# Nanobody design review: a Cyanovirin-N domain-containing protein

The nanobody covered a patch of strands and adjoining loops on its target, a Cyanovirin-N domain-containing protein. This surface was largely polar, with several acidic side chains among arginine, histidine and a few hydrophobic residues.

Target sequence: MESFSNFHTSAKDIRVEEGHILAARLYDPLDKRSHYTSIDLNHCIGNVDGHFQWGAENFTESAENIRLSLEGPDSVPMLHAELKNSRGQFVDAEVNLSEHIGNRDASFLLDPECRPRSSM

Starting nanobody: DVQLQASGGGSVQAGGSLRLSCVASQNISDFADMGWYRQVPGSQRERVALIQGGEPEYAGSVEGRFTISRDNAKNSIYLQMNNLKPEDSAVYYCRAISEGFYWGQGTQVTVSS

Computed backbone of the complex, before any changes:
Amino acid sequence: MESFSNFHTSAKDIRVEEGHILAARLYDPLDKRSHYTSIDLNHCIGNVDGHFQWGAENFTESAENIRLSLEGPDSVPMLHAELKNSRGQFVDAEVNLSEHIGNRDASFLLDPECRPRSSM
Amino acid sequence: DVQLQASGGGSVQAGGSLRLSCVASQNISDFADMGWYRQVPGSQRERVALIQGGEPEYAGSVEGRFTISRDNAKNSIYLQMNNLKPEDSAVYYCRAISEGFYWGQGTQVTVSS
């Protein structure tokens, strides 16, 4: 059974580049190596009224101060940003990137329920 | 870890002034951005003022009334709040943003009509 979560448990060098590119070295059990790979979070995360929204798009269009923090003893990859809400205010927001992203053979595996409807 | 300590809150009548201070445990010159945020119960923290790189930025609701300043020698940032309104009542937090980010403990500001 494929896991659509917890990519961080088999990843190293987790980072977010350019505010929206999740990159890491993901372990591939088939060749027993780790490979650099990336996924564009703008294709699976948006901003709805100052909250990160899986299944939406292009959160960076209304975000500032985007950064990744590896939190807790398990180094959970938390994405933080200040998102513009419907009242035009920038508010602090966060989302756990491992909620809907796993590792399949050194590729990021996005939960299919988190793809934007127009691309499904 | 950087520790941030916000102070200077209190109660004031509408139209009054307060000056908030935030002292960091380490050199704030290492931070790209520092700012002030506020929160009322049940809401997200709202950005009030930010210093980064260039001119300060302010939320529209406080522009012209609040002034953020930074003193690297004292490891401090300040928020001068003038012409306070009841809707400015909140817990105010200072924040430092670098490769990580740090919240200070908040200070309560209460503005009565």
């Amino acid at each position: 059974m494929e896991s659509f979560s917890n990519f961080h448990t088999s990843a190293k060098d987790i980072r977010v580049e350019e505010g929206h590119i999740l990159a890491a070295r993901l372990y591939d059990p088939l060749d027993k190596r780790s490979h650099y790979t990336s996924i564009d979070l703008n294709h699976c995360i948006g901003n709805v009224d100052g909250h990160f929204q899986w299944g939406a798009e292009n959160f960076t269009e209304s975000a500032e101060n985007i950064r990744l923090s590896l939190e807790g003893p398990d180094s959970v990859p938390m994405l933080h940003a200040e998102l513009k809400n419907s009242r035009g205010q920038f508010v602090d927001a966060e989302v756990n990137l491992s909620e809907h992203i796993g590792n399949r053979d050194a590729s990021f595996l996005l939960d299919p329920e988190c793809r934007p409807r127009s691309s499904m | 870890d950087v520790q941030l300590q916000a102070s200077g809150g209190g109660s004031v009548q509408a139209g009054g002034s307060l000056r908030l201070s935030c002292v960091a445990s380490q050199n704030i010159s290492d931070f790209a951005d520092m700012g002030w945020y506020r929160q009322v119960p049940g809401s997200q923290r709202e950005r009030v003022a930010l210093i980064q790189g260039g001119e300060p930025e302010y939320a529209g609701s406080v522009e012209g009334r609040f002034t953020i300043s930074r003193d690297n020698a004292k490891n401090s940032i300040y928020l001068q709040m003038n012409n306070l309104k009841p809707e400015d009542s909140a817990v105010y937090y200072c924040r430092a943003i670098s490769e990580g980010f740090y919240w200070g403990q908040g200070t309560q500001v209460t503005v009565s009509s």

All structures and binding changes described here were computed by a predictive model, and none was measured. Numbering runs sequentially along each chain and follows no antibody scheme.

Much of the starting interface came from the binder's framework. Binder Arg45 and Arg47 made backbone hydrogen bonds with target Asp92 and Phe90, respectively, and Arg47 also formed salt bridges with target Glu64 and Glu82. Binder Tyr37 hydrogen-bonded to target Glu82, binder Gln44 lay against target His51 and Val91, and binder Trp103 rested on target Asp92. The CDR3 loop contributed Arg95, Ile97 and Phe101. Each design was made from the running best, initially this starting nanobody.

## p.Leu50Phe + p.Arg95Asn

With p.Leu50Phe + p.Arg95Asn, the binder was predicted to underperform the running best. Binder Leu50 in CDR2 had only grazed target Asn65, whereas binder Arg95 had formed salt bridges with target Glu82 and Asp92. The variant could not be placed reliably on the target. Neutral asparagine cannot replace those charge pairs, a plausible cause, although the two mutations were not separated.

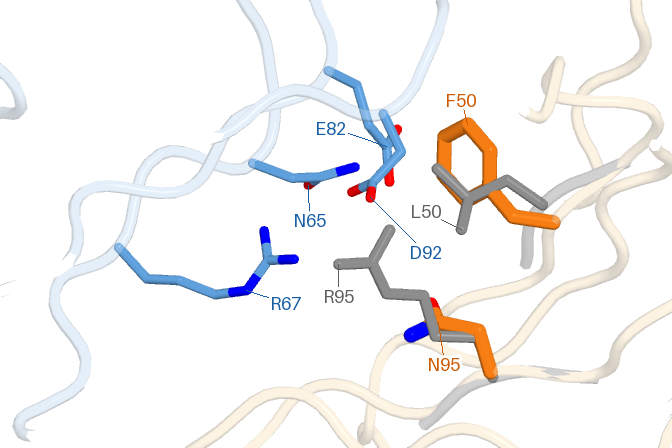
Overlay of p.Leu50Phe + p.Arg95Asn, with old side chains in gray, new ones in orange, and target Asn65, Arg67, Glu82 and Asp92 in blue. Here and below, any dashes link polar atoms that lie close in one sampled model; the text counts only contacts that most of the models share.

## p.Gln52Asn + p.Phe101Tyr

Predicted binding after p.Gln52Asn + p.Phe101Tyr deteriorated. Binder Gln52 in CDR2 had brushed target Asn65, and binder Phe101 had lain against target Arg67, Ser69 and His80. The mutations shortened an amide side chain and added a ring hydroxyl. With both changed together and no dependable bound structure, neither could be blamed individually.

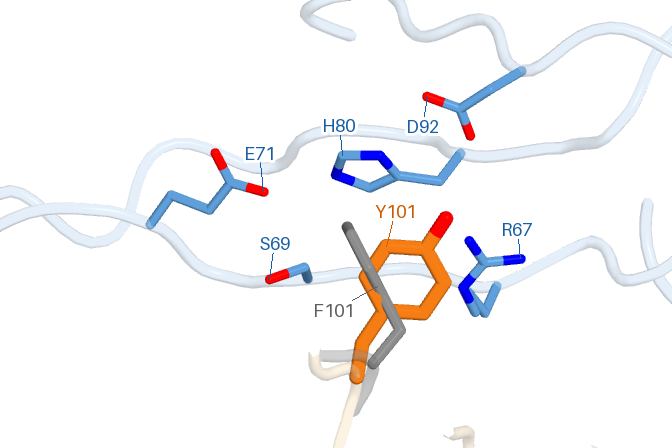
Overlay of p.Phe101Tyr beside target Arg67, Ser69, Glu71, His80 and Asp92.

## p.Asp33Tyr + p.Phe101Glu

The computed effect of p.Asp33Tyr + p.Phe101Glu on binding was negative. Binder Asp33 in CDR1 had made marginal contact with target Asn65, and the variant's placement was uncertain. Replacing the Phe101 ring with a carboxylate may have cost packing and brought negative charge near target Glu71 and Asp92, though Tyr33 could also have contributed.

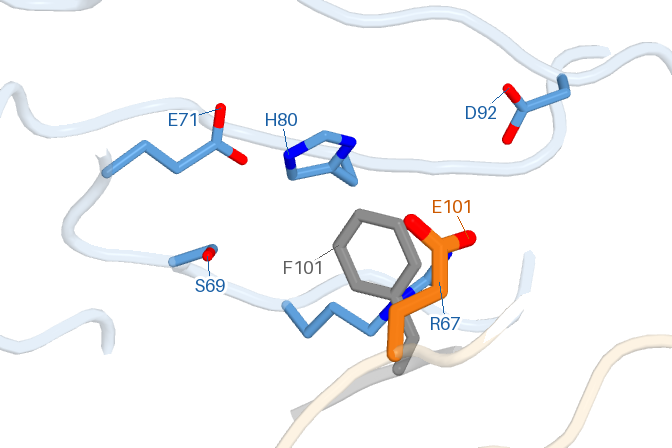
Overlay of p.Phe101Glu beside target Arg67, Ser69, Glu71, His80 and Asp92.

## p.Phe101His

The model suggested that p.Phe101His hindered recognition of the target. No reliable complex emerged, and this time a single mutation was responsible. Histidine is smaller and more polar than phenylalanine, so it probably covered target Arg67, Ser69 and His80 less effectively.

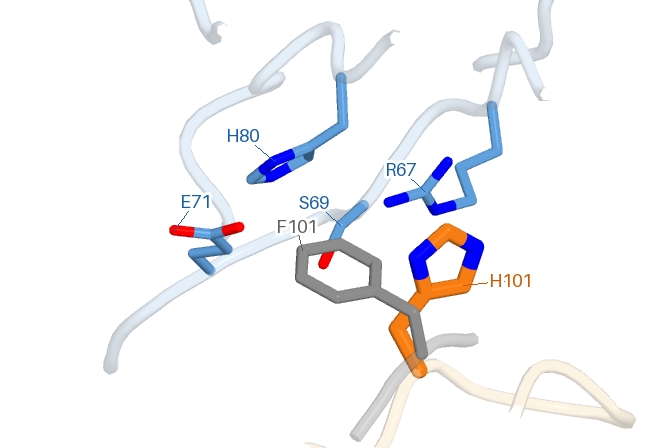
Overlay of p.Phe101His beside target Arg67, Ser69, Glu71 and His80.

## p.Glu99Gly

The p.Glu99Gly variant was expected to bind more strongly and became the running best. Neither residue at this CDR3 position held a steady target contact. Elsewhere, binder Glu57 no longer sat close to the like-charged target Glu64, binder Phe101 traded target His80 for Asn65, and binder Glu46 left target Gln89. Glycine may have helped indirectly, by freeing the loop or removing negative charge near an acidic surface.

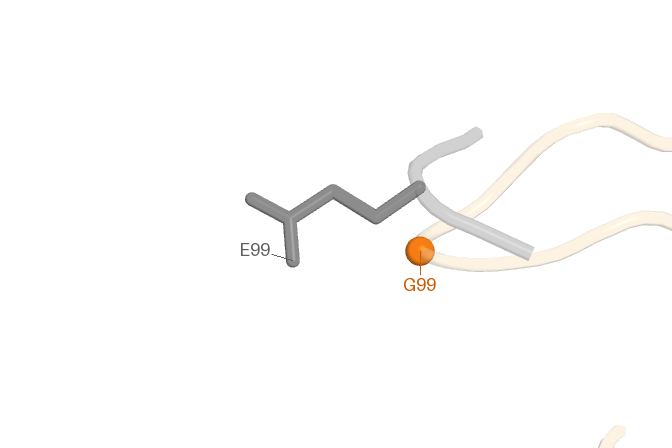
Overlay of p.Glu99Gly, with no target residue close enough to draw.

## p.Ile97Pro

The p.Ile97Pro variant was predicted to associate far less readily than the running best. In that parent, binder Ile97 only skimmed target Asn65, and the variant had no trustworthy placement. Proline restricts the backbone and lacks an amide hydrogen, so it may have distorted CDR3.

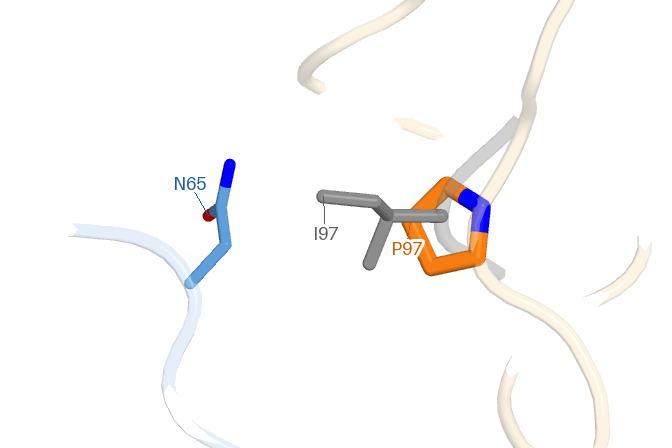
Overlay of p.Ile97Pro beside target Asn65.

## p.Ile97Arg

With p.Ile97Arg, the modelled binder fell far short of the running best. Again the complex was uncertain, and isoleucine's light contact with target Asn65 hardly explained so large a loss. Taken with the proline result, this suggested that a branched hydrophobic residue here supported the loop's shape.

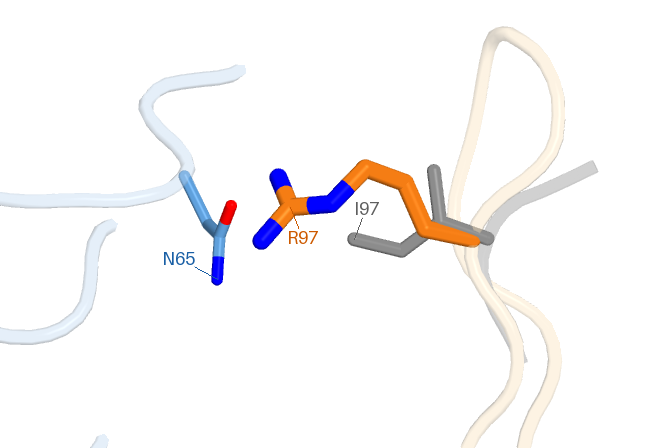
Overlay of p.Ile97Arg beside target Asn65.

## p.Ala32Glu + p.Glu57Asn

Computed binding after p.Ala32Glu + p.Glu57Asn improved, and both mutations were carried forward. In CDR1, binder Ala32 had lacked a steady partner, whereas Glu32 formed a salt bridge with target Arg67. Position 57 in CDR2 had no lasting contact before or after. Binder Glu46 regained target Gln89, and binder Phe101 returned from target Asn65 to His80. The new charge pair was an attractive explanation, but removing the Glu57 charge may also have mattered.

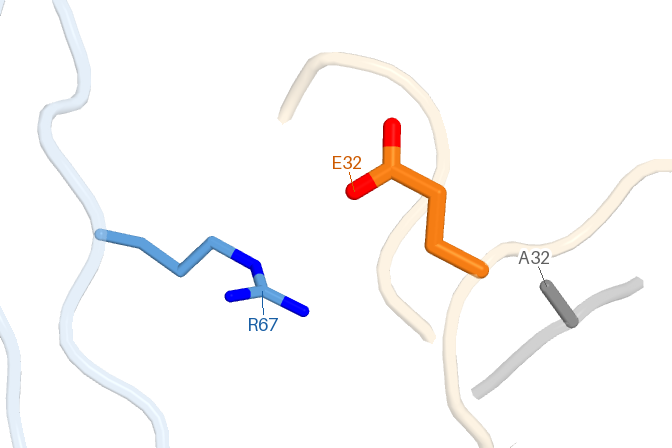
Overlay of p.Ala32Glu beside target Arg67.

## p.Phe101Tyr

The predicted effect of p.Phe101Tyr was positive, making this design the running best. Binder Phe101 had rested on target Arg67 and His80, and Tyr101 kept both while adding Ser69. Binder Tyr37 also gained packing against target Asp92, and binder Gln44 a hydrogen bond to target His51. Tyrosine retains the six-membered ring and adds a hydroxyl, which plausibly suited this polar patch. Its earlier loss alongside p.Gln52Asn thus likely reflected that partner mutation or the different background.

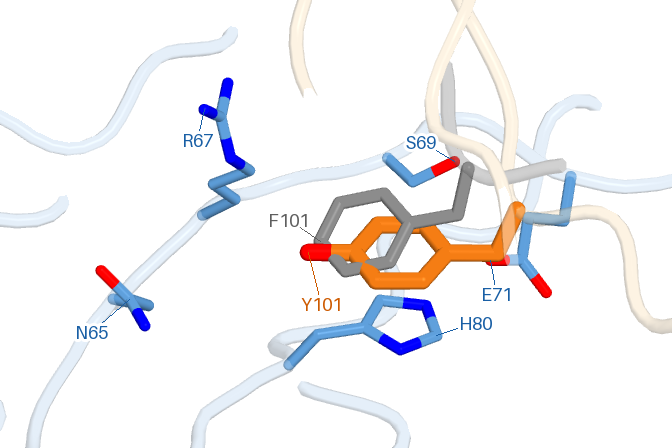
Close-up of p.Phe101Tyr with target Asn65, Arg67, Ser69, Glu71 and His80.

## p.Arg95Lys

Modelling indicated that p.Arg95Lys impaired recognition. Binder Arg95 had by then paired only with target Glu82, while Lys95 bridged to both Glu82 and Asp92, so salt bridges did not explain the decline. Binder Ile97, however, lost its packing against target Arg67. Positive charge alone seemed insufficient, and arginine's longer reach and flat guanidinium group may have positioned CDR3 better.

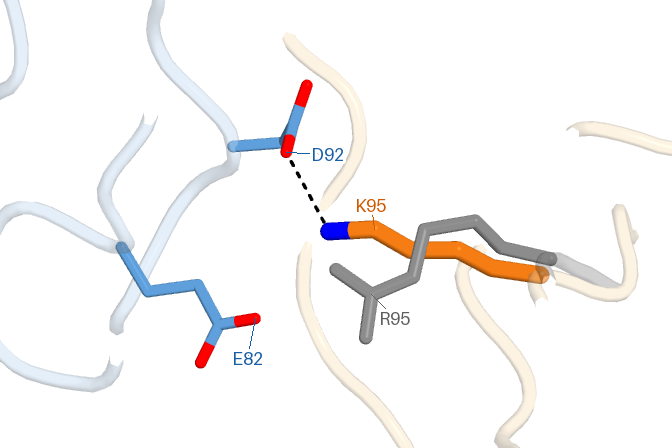
Close-up of p.Arg95Lys with target Glu82 and Asp92.

## p.Gly100Arg + p.Tyr101Phe

The p.Gly100Arg + p.Tyr101Phe variant was expected to bind much less strongly. In CDR3, binder Arg100 merely grazed target Ser69, as glycine had. Binder Phe101 kept target Arg67 and His80 but lost Ser69, and a hydrogen bond from binder Gln52 to target Asn65 disappeared. Losing the hydroxyl and losing glycine's flexibility could both have contributed.

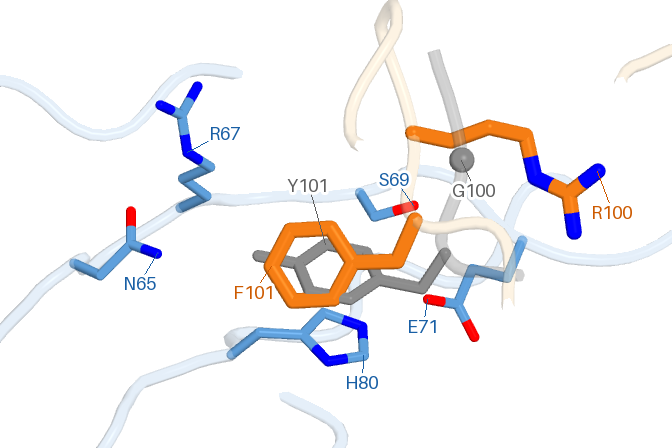
Close-up of p.Gly100Arg + p.Tyr101Phe with target Asn65, Arg67, Ser69, Glu71 and His80.

## p.Met34Val + p.Gly100Arg

With p.Met34Val + p.Gly100Arg, the binder was computed to associate far less readily than the running best. Binder position 34 in CDR1 had no steady contact in either form, and Arg100 lost glycine's faint touch on target Ser69. Contacts explained little. Two large losses sharing p.Gly100Arg suggested that the loop preferred glycine, although that mutation was never tested alone.

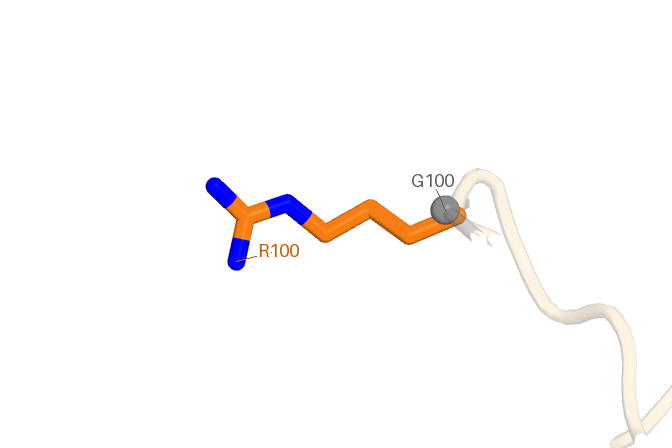
Overlay of p.Gly100Arg, with no target residue close enough to draw.

## p.Ser29Leu + p.Tyr101Phe

The p.Ser29Leu + p.Tyr101Phe design underperformed the running best in the prediction. Binder position 29 in CDR1 had no stable partner either way, while Phe101 again lost target Ser69. Binder Gln44 gained a hydrogen bond to the target Asp92 backbone, but binder Tyr37 and Arg47 lost packing against target Asp92 and Glu82, respectively, and binder Gln52 lost its bond to target Asn65. This fitted a preference for Tyr101 without excluding an effect of Leu29.

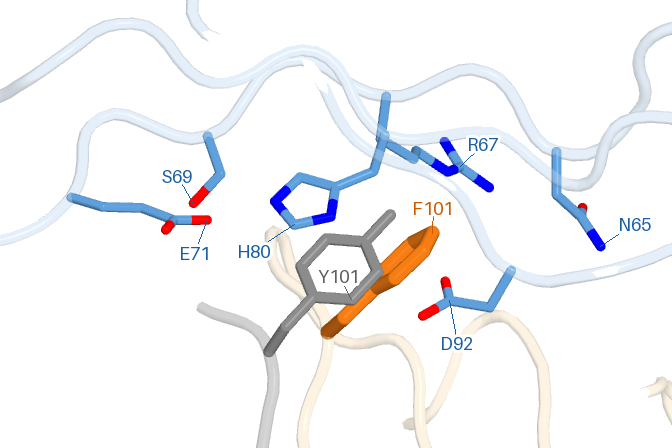
Close-up of p.Tyr101Phe with target Asn65, Arg67, Ser69, Glu71, His80 and Asp92.

## p.Asn57Thr

Predicted binding after p.Asn57Thr remained comparable, and Asn57 was kept. Neither side chain engaged the target steadily, so this CDR2 position appeared to accept either small, neutral polar residue.

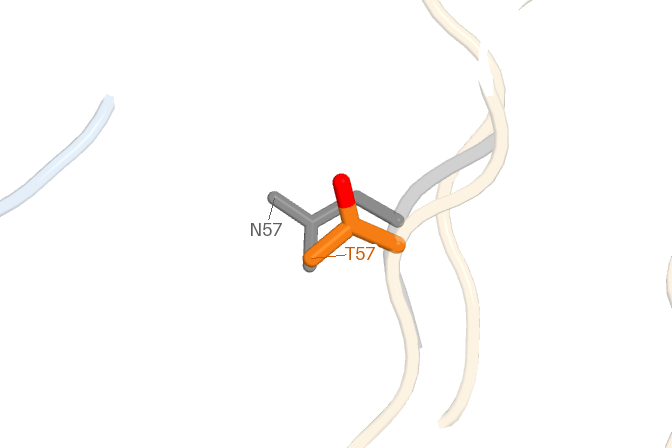
Close-up of p.Asn57Thr, with no target residue close enough to draw.

## p.Arg95Glu

The modelled effect of p.Arg95Glu on binding was strongly negative. Binder Arg95 had paired with target Glu82, and the variant found no convincing binding position. Reversing the charge probably turned attraction into repulsion.

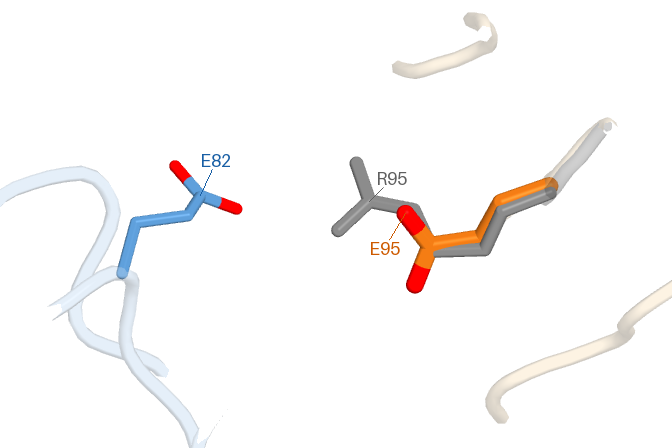
Overlay of p.Arg95Glu beside target Glu82.

## p.Gly99Glu

The model suggested that p.Gly99Glu severely hindered recognition. Both residues only brushed target Ser69, so direct contacts did not account for the loss. The reversion reinforced the inference that binder Gly99 acted through loop conformation or charge.

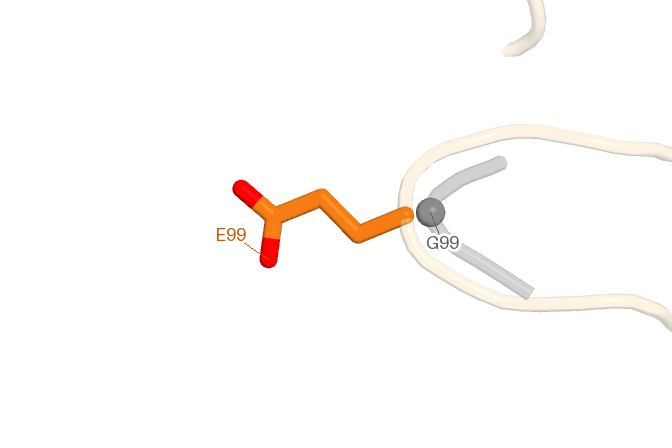
Close-up of p.Gly99Glu, with no target residue close enough to draw.

## p.Ala32Glu + p.Glu57Asn + p.Glu99Gly + p.Phe101Tyr

The best design overall carried these four mutations. It was predicted to bind far better than the starting nanobody, with moderate confidence in its modelled interface.

Final nanobody: DVQLQASGGGSVQAGGSLRLSCVASQNISDFEDMGWYRQVPGSQRERVALIQGGEPNYAGSVEGRFTISRDNAKNSIYLQMNNLKPEDSAVYYCRAISGGYYWGQGTQVTVSS

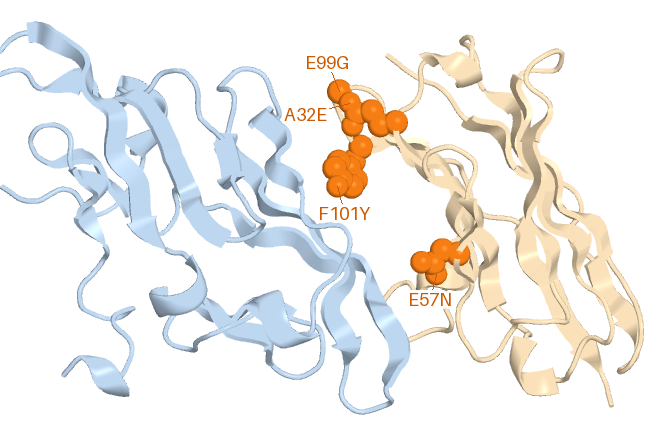
The whole complex, with the target in pale blue, the binder in pale orange, and side chains that differ from the start as orange spheres.

The predictions favored a binder that met this target's acidic residues with arginine: Arg47 against target Glu64 and Glu82, and Arg95 against target Glu82. They also favored tyrosine at binder position 101, lying across target Arg67, Ser69 and His80. An acid at binder position 32, facing target Arg67, was favored together with a neutral residue at 57. The framework contacts of Tyr37, Gln44, Arg45, Arg47 and Trp103 persisted, although those residues were never varied, and binder Gln52 supplied a hydrogen bond to target Asn65.

Within CDR3, the predictions preferred isoleucine at 97, glycine at 99 and, less certainly, glycine at 100, despite their sparse contacts. They disfavored lysine and especially glutamate at 95, proline or arginine at 97, glutamate at 99, and histidine at 101.